Substitutions in a nanobody against a BLUF domain-containing protein

The target is a BLUF domain-containing protein from Cytophagales.

Target sequence: MESCIVYFSRAIEPFEIGPLLAQSQRNNTRWGITGVTLYVRGSVVQVLEGEDQVLRALYQRIEADPRHHQVEHILTRPITQRLFSTWSMGYETISDSQLEEIHTAGALSEDESTFGEEPLVLRIIRTFYEANRHNQMPSLSY

Starting nanobody, numbered sequentially along the chain: QVQLVETGGGLVQPGGSLRLSCTASGFIDDDDMLTWYRQAPGKQRELVAVIFSGDPPDNYTDSVRGRFTISRDNTKNMVYLQMNSLKPEDTAVYYCNVLGSDSWGQGTQVTVSS

Predicted structure:
Amino acid sequence: MESCIVYFSRAIEPFEIGPLLAQSQRNNTRWGITGVTLYVRGSVVQVLEGEDQVLRALYQRIEADPRHHQVEHILTRPITQRLFSTWSMGYETISDSQLEEIHTAGALSEDESTFGEEPLVLRIIRTFYEANRHNQMPSLSY
Amino acid sequence: QVQLVETGGGLVQPGGSLRLSCTASGFIDDDDMLTWYRQAPGKQRELVAVIFSGDPPDNYTDSVRGRFTISRDNTKNMVYLQMNSLKPEDTAVYYCNVLGSDSWGQGTQVTVSS
Repeated sequence: MESCIVYFSRAIEPFEIGPLLAQSQRNNTRWGITGVTLYVRGSVVQVLEGEDQVLRALYQRIEADPRHHQVEHILTRPITQRLFSTWSMGYETISDSQLEEIHTAGALSEDESTFGEEPLVLRIIRTFYEANRHNQMPSLSY
Repeated sequence: QVQLVETGGGLVQPGGSLRLSCTASGFIDDDDMLTWYRQAPGKQRELVAVIFSGDPPDNYTDSVRGRFTISRDNTKNMVYLQMNSLKPEDTAVYYCNVLGSDSWGQGTQVTVSS
């Protein structure tokens, strides 16, 4: 059975997103995991999709990783279809206001899971990822 | 390429217990995810349990949750599956592997029958 996990974290300085992303892409490929990372000024929102037992094992490792602080679980749900199936780990930067929208939607996520097929926080994350990817802007971090 | 050898299978009555062992013939990275799968006759191979660190997590398929425990001993290069309260539906060939590897061992037969 496949699942989806969404979490928020803050990176501990000094921190380089490039090496972390590269490691995630290699491991996700061999573990059958897909997903995306959204980033702004040390804050990370990550969506992971994969086999449920594999995702649970990986999330326990993420919670113990000294490169991240304040790991906050937002959502775990069973899935029948992946949202990010073409990426071992997609990456985009977002704005501070986009991060605030995600955080607000995440705080309401359990109420949304009782009423719909796709939680609001996932729809917002997908919308922001696709919008920023289509802009094809190389500009990064603030 | 790491080769894995499964042992500890056998015939057991319903409600019984078995402990499966998996010996690796090479280096297993601390970052490797280790797995137990099972395959019943005429069925697809099913992921049963996953372990990444030394602590046994709740990373089991629902049908075995609370009955089976995966563990690893990095000093002996071993992976274990403790199976308790065995049921006839647990009858299968059990395999261990490194997640993402296409290399499979012979497996070990577990038969639960009165």

Every structure and binding outcome here comes from prediction, and nothing was measured.

The first trial combines D32Q in CDR1 with L99I and G100R in CDR3, and is predicted to weaken binding greatly. In the starting design, binder D32 forms a salt bridge with target R30, L99 packs against target W31 and V54, and G100 just grazes R30. The variant has no reliable pose, so any explanation is an inference. Glutamine removes a negative charge near R30 while arginine adds a positive one, a plausibly unfavorable pairing. The starting design remains the current lead.

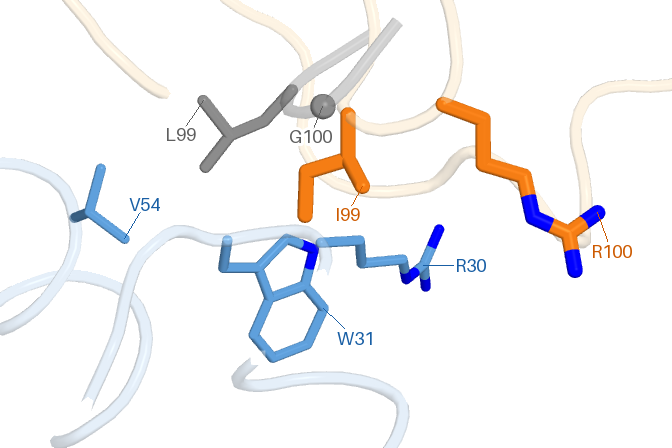
L99I and G100R laid onto the earlier pose near target R30, W31 and V54, with old side chains gray, new ones orange and target residues blue. The close-ups each come from a single predicted structure, whose polar contacts are dashed; the text goes by what most predictions agree on, which may be fewer bonds.

Trial 2 makes L99K and G100Q, and the predicted affinity falls sharply. The model cannot place this variant with confidence. Lysine brings a charge to the position where leucine touches target W31 and V54, and glutamine adds a side chain where glycine lies close to target R30. Glycine also allows backbone shapes that other residues adopt poorly, but this pair cannot show which substitution matters. Neither is kept.

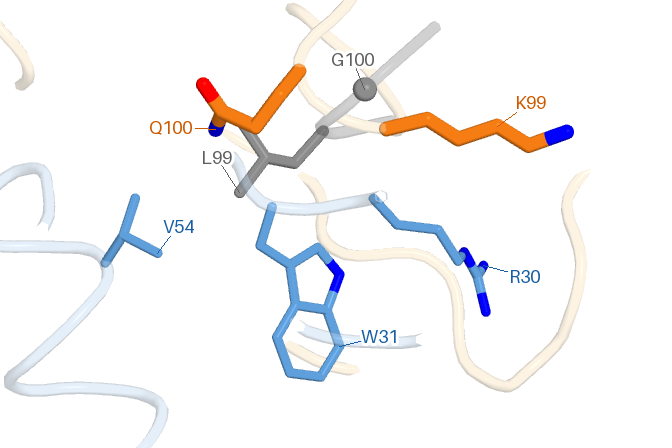
L99K and G100Q with target R30, W31 and V54.

Trial 3 changes CDR2 with V50M and F52W, which hurts predicted binding badly. In the current lead, V50 rests on target Q53, and the F52 ring sits against target W31, A57, L58 and R61. Both replacements are larger, and no dependable pose emerges. The added bulk may be hard to accommodate against these helices, so staying hydrophobic is no guarantee of a fit.

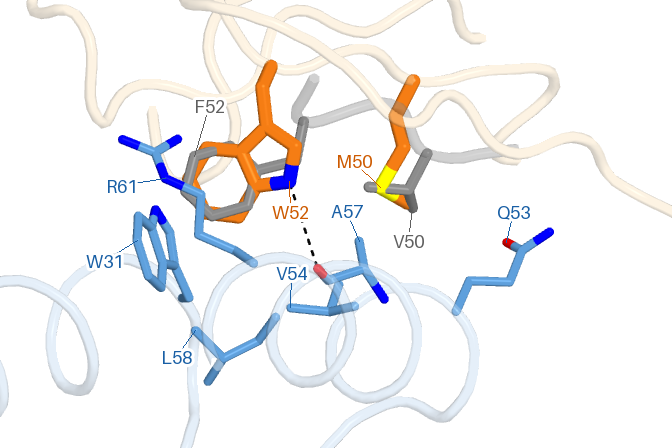
V50M and F52W with target W31, Q53, V54, A57, L58 and R61.

Trial 4 brings together D31G in CDR1, N59D in CDR2 and G100S in CDR3. According to the prediction, they make the binder far worse at holding the target. Glycine cannot form the salt bridge that binder D31 makes with target R61. Aspartate puts a charge where N59 packs on target R56 and A57, and serine replaces the glycine beside target R30. The new pose is too uncertain to separate these effects.

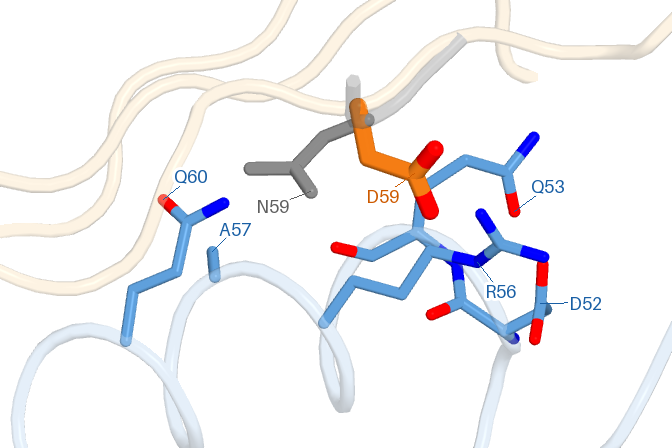
N59D laid onto the earlier pose beside target D52, Q53, R56, A57 and Q60.

With D32Q, F52Y and L99I in place in trial 5, predicted binding is much weaker than for the current lead, and the pose is unreliable. Glutamine gives up the charge pairing with target R30, tyrosine adds a hydroxyl to the ring beside target W31 and L58, and isoleucine moves the branch of residue 99 closer to the backbone. Each looks conservative, yet together they alter several established contacts at once.

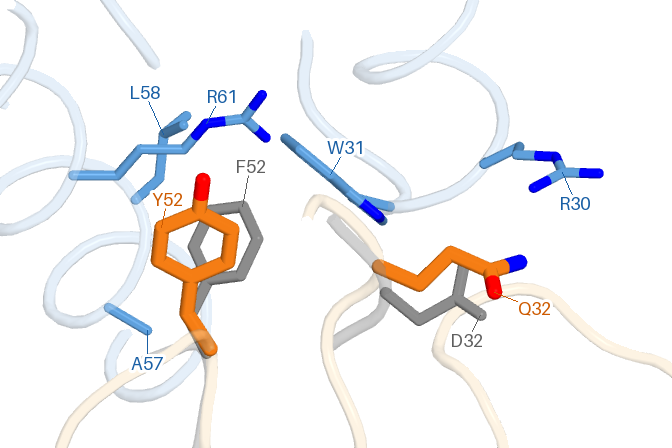
F52Y and D32Q with target R30, W31, A57, L58 and R61.

Trial 6 pairs D31E with N59W and is predicted to weaken binding severely. Glutamate retains the charge that binder D31 offers target R61, but on a longer side chain. Tryptophan is far bulkier than the asparagine lying against target R56 and A57. Altered reach or crowding could be responsible, though without a trustworthy pose neither can be confirmed.

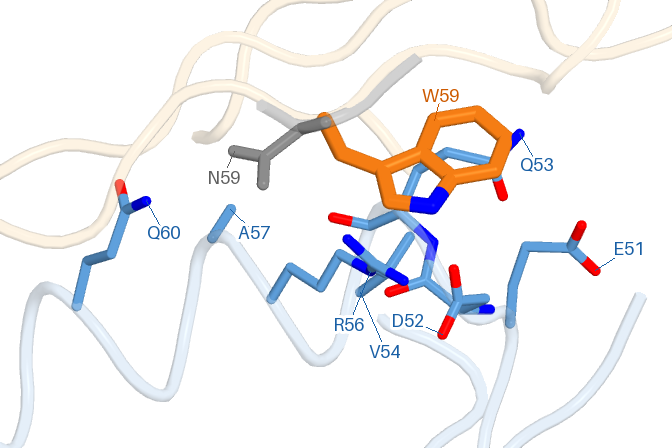
N59W laid onto the earlier pose among target E51, D52, Q53, V54, R56, A57 and Q60.

With F52M, L99F and G100R in trial 7, the computed affinity drops steeply. Both residues being replaced at 52 and 99 pack on target W31, and the variant swaps a ring for a flexible chain at one while adding a ring at the other. Arginine again brings positive charge near target R30. The model finds no convincing arrangement, and the cause stays unresolved.

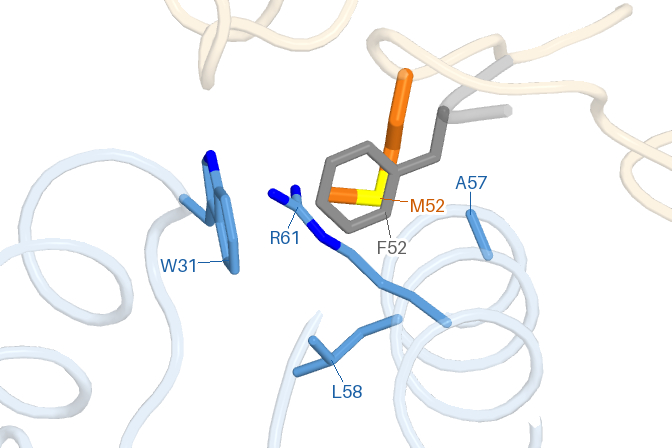
F52M with target W31, A57, L58 and R61.

In trial 8, the N59Y and L99W changes hurt predicted binding greatly. They put large aromatic rings where smaller residues meet target R56 and A57 on one side and W31 and V54 on the other. No secure pose results. Large rings help when there is a hollow to fill, and these positions may not offer one.

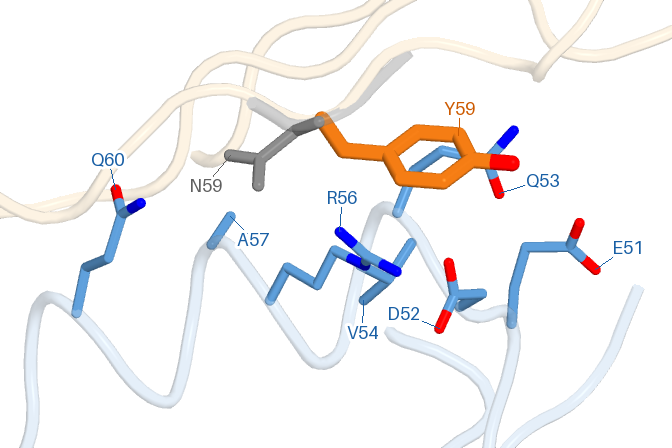
N59Y laid onto the earlier pose among target E51, D52, Q53, V54, R56, A57 and Q60.

Trial 9 combines D30Y in CDR1 with V50I and F52S. According to the prediction, the binder is about as good at holding the target as before. Binder D30 only brushed target R61, and tyrosine makes no lasting contact. Serine loses the broad packing of F52 and merely grazes R61, while I50 reaches beyond target Q53 to V54 and A57. Binder D31 trades its salt bridge with R61 for a backbone hydrogen bond, and binder M33 shifts from target V54 to R61.

The longer isoleucine may make up for some of the lost packing. Evidently the model can do without the F52 ring in this combination, but there is no gain, and the starting design is still the current lead.

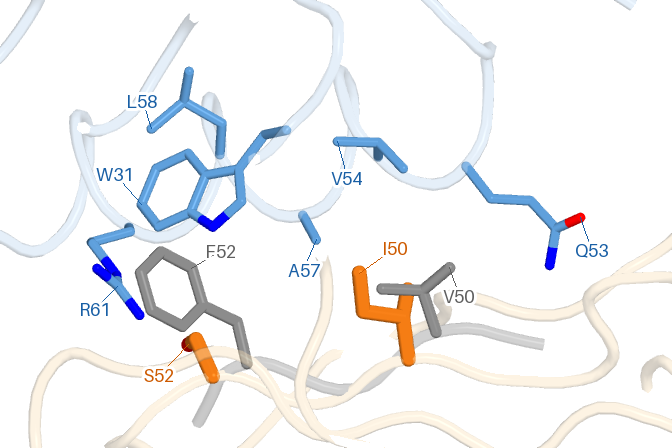
V50I and F52S with target W31, Q53, V54, A57, L58 and R61.

With F52D and N59Y in trial 10, predicted binding is far weaker than for the current lead, with no well-defined pose. Aspartate might seem a partner for target R61, but it would also sit by nonpolar W31, A57 and L58, where shedding water from a charge is costly. Tyrosine adds bulk beside target R56, so the loss cannot be pinned on aspartate alone.

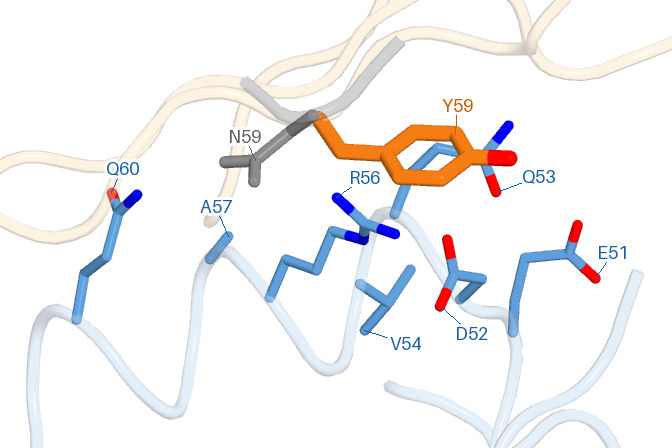
N59Y laid onto the earlier pose next to target E51, D52, Q53, V54, R56, A57 and Q60.

Trial 11 makes D31L and F52Y and is predicted to weaken binding markedly. Leucine cannot pair with the charge of target R61, and tyrosine puts a polar tip on the ring next to target W31 and L58. The pose is again uncertain. Since trial 9 tolerates losing the same salt bridge, that loss is probably not the whole explanation.

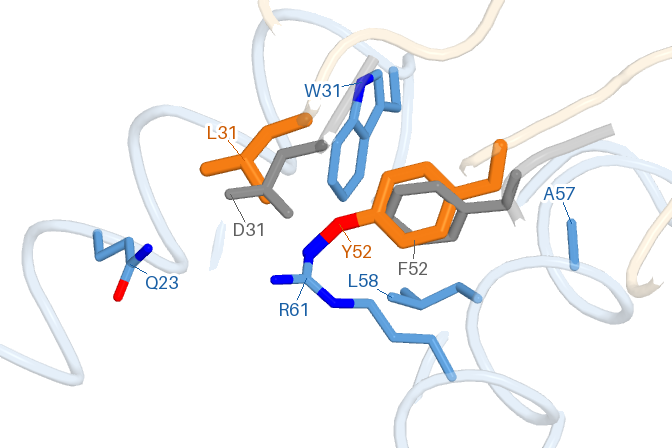
F52Y and D31L with target Q23, W31, A57, L58 and R61.

With P57A in CDR2 and L99K in trial 12, the predicted affinity rises. Lysine keeps the packing on target W31 and V54 and adds a salt bridge to target E51, a strand residue. This suits its chemistry, a greasy stem ending in a positive charge. Binder A57 touches target Q60 only lightly, as proline did, but new backbone hydrogen bonds link binder D30 to target R61, binder D31 to target R30, and binder D55 to Q60.

Removing proline may let CDR2 settle differently, although neither substitution is tested alone. L99K also appears in trial 2, which suggests that its effect depends on its partner, and that G100Q may be the problem there. This variant becomes the current lead.

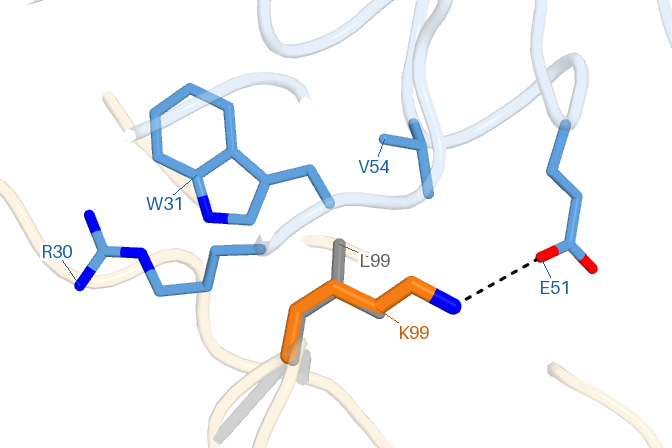
L99K with target R30, W31, E51 and V54.

Trial 13 adds S53A and D55S in CDR2, and the change helps predicted binding. Binder residue 53 barely reaches target R61 in either form. Where D55 bonded to target Q60 through its backbone, the small serine hydrogen bonds to both Q60 and the backbone of target A57. Binder N59 gains packing on target Q53, and the backbone bond of binder D31 moves from target R30 to W31. A small, uncharged residue at 55 may sit more comfortably against the helix, though S53A could contribute too. Both substitutions pass into the current lead.

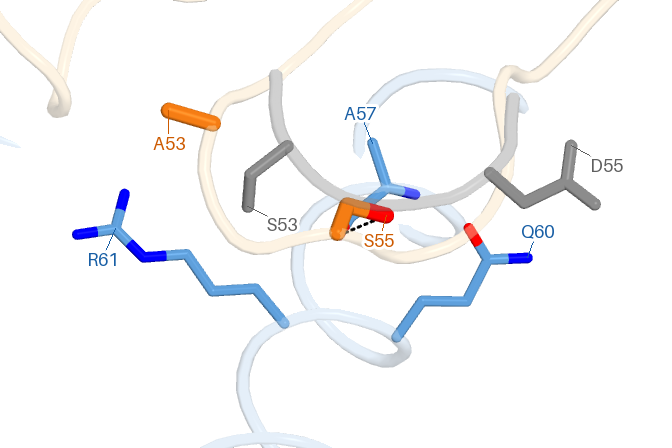
D55S and S53A with target A57, Q60 and R61, the old binder laid onto the new pose.

Trial 14 introduces S55V and D58L in CDR2 and S101N in CDR3. According to the prediction, they make the binder better at holding the target. Valine gives up the serine's hydrogen bonds and packs on target R61, whose long side chain offers nonpolar surface. Binder D58 had no stable contact, whereas binder L58 bonds to target Q60 through its backbone. Residue 101 has no steady contact before or after.

Binder A57 now packs on Q60 and binder D31 hydrogen bonds to target N27, while binder N59 loses touch with target A57. The gain may reflect a reseated loop more than any one side chain. All three substitutions are carried into the current lead.

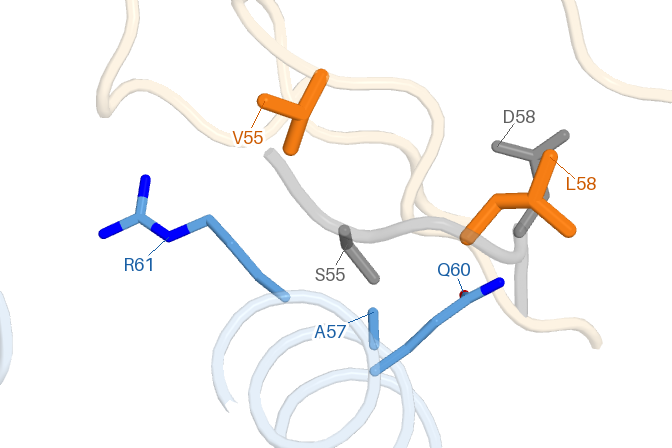
S55V and D58L with target A57, Q60 and R61, the old binder laid onto the new pose.

With G54S, V55S and K99L in trial 15, predicted binding is about the same as for the current lead. Binder residue 54 has no steady contact either way, and serine at 55 packs on target R61 as valine did. Leucine at 99 keeps target W31 and V54 but loses the salt bridge to E51. Also gone are the packing of binder L47 on E51 and the backbone bond between binder G100 and target R30. The contacts do not explain why these losses cost so little, but the result cautions against crediting K99 or V55 alone for the earlier gains. The current lead is retained.

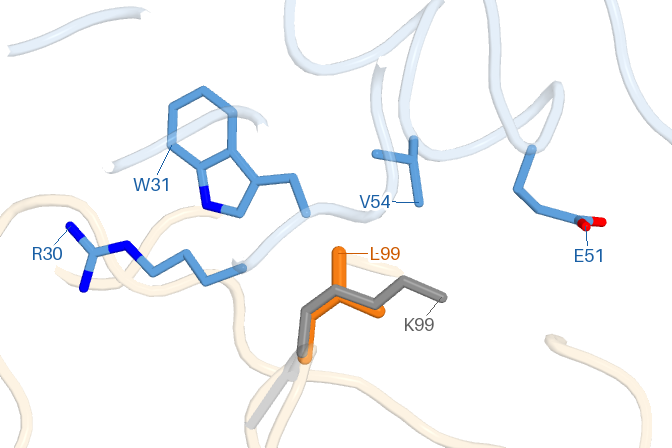
K99L with target R30, W31, E51 and V54.

The best design overall comes from trial 14 and carries S53A, D55V, P57A, D58L, L99K and S101N. It is predicted to bind far better than the starting design, with a confidently modelled interface.

Final sequence: QVQLVETGGGLVQPGGSLRLSCTASGFIDDDDMLTWYRQAPGKQRELVAVIFAGVPALNYTDSVRGRFTISRDNTKNMVYLQMNSLKPEDTAVYYCNVKGNDSWGQGTQVTVSS

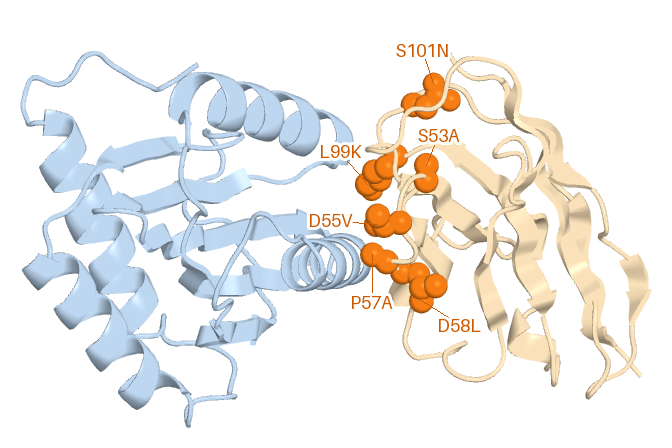
The final complex, with the target pale blue, the binder pale orange and the side chains that differ from the start as orange spheres.

The predictions favor a binder that covers the target's nonpolar patch of W31, V54, A57 and L58 and meets the charges around it. Binder M33, F52 and residue 99 supply the cover. Position 99 works with leucine or with lysine, which also reaches target E51. Phenylalanine is the preferred residue at 52, with serine tolerated alongside V50I and D30Y. Acidic CDR1 residues suit the arginines, with binder D29, D31 and D32 pairing with target R30, and D31 also with R61.

Along target Q53, R56, Q60 and R61, the predictions favor packing from binder framework L47 and from V50 and N59, plus a CDR2 with serine or valine at 55, alanine at 57 and leucine at 58. They also favor keeping binder G100, whose backbone bonds to that of target R30. Things to avoid are large rings at binder 59 and 99, bigger or charged residues at 52, and replacing D31, D32 or G100, bearing in mind that each of these was tested only in combination with other substitutions.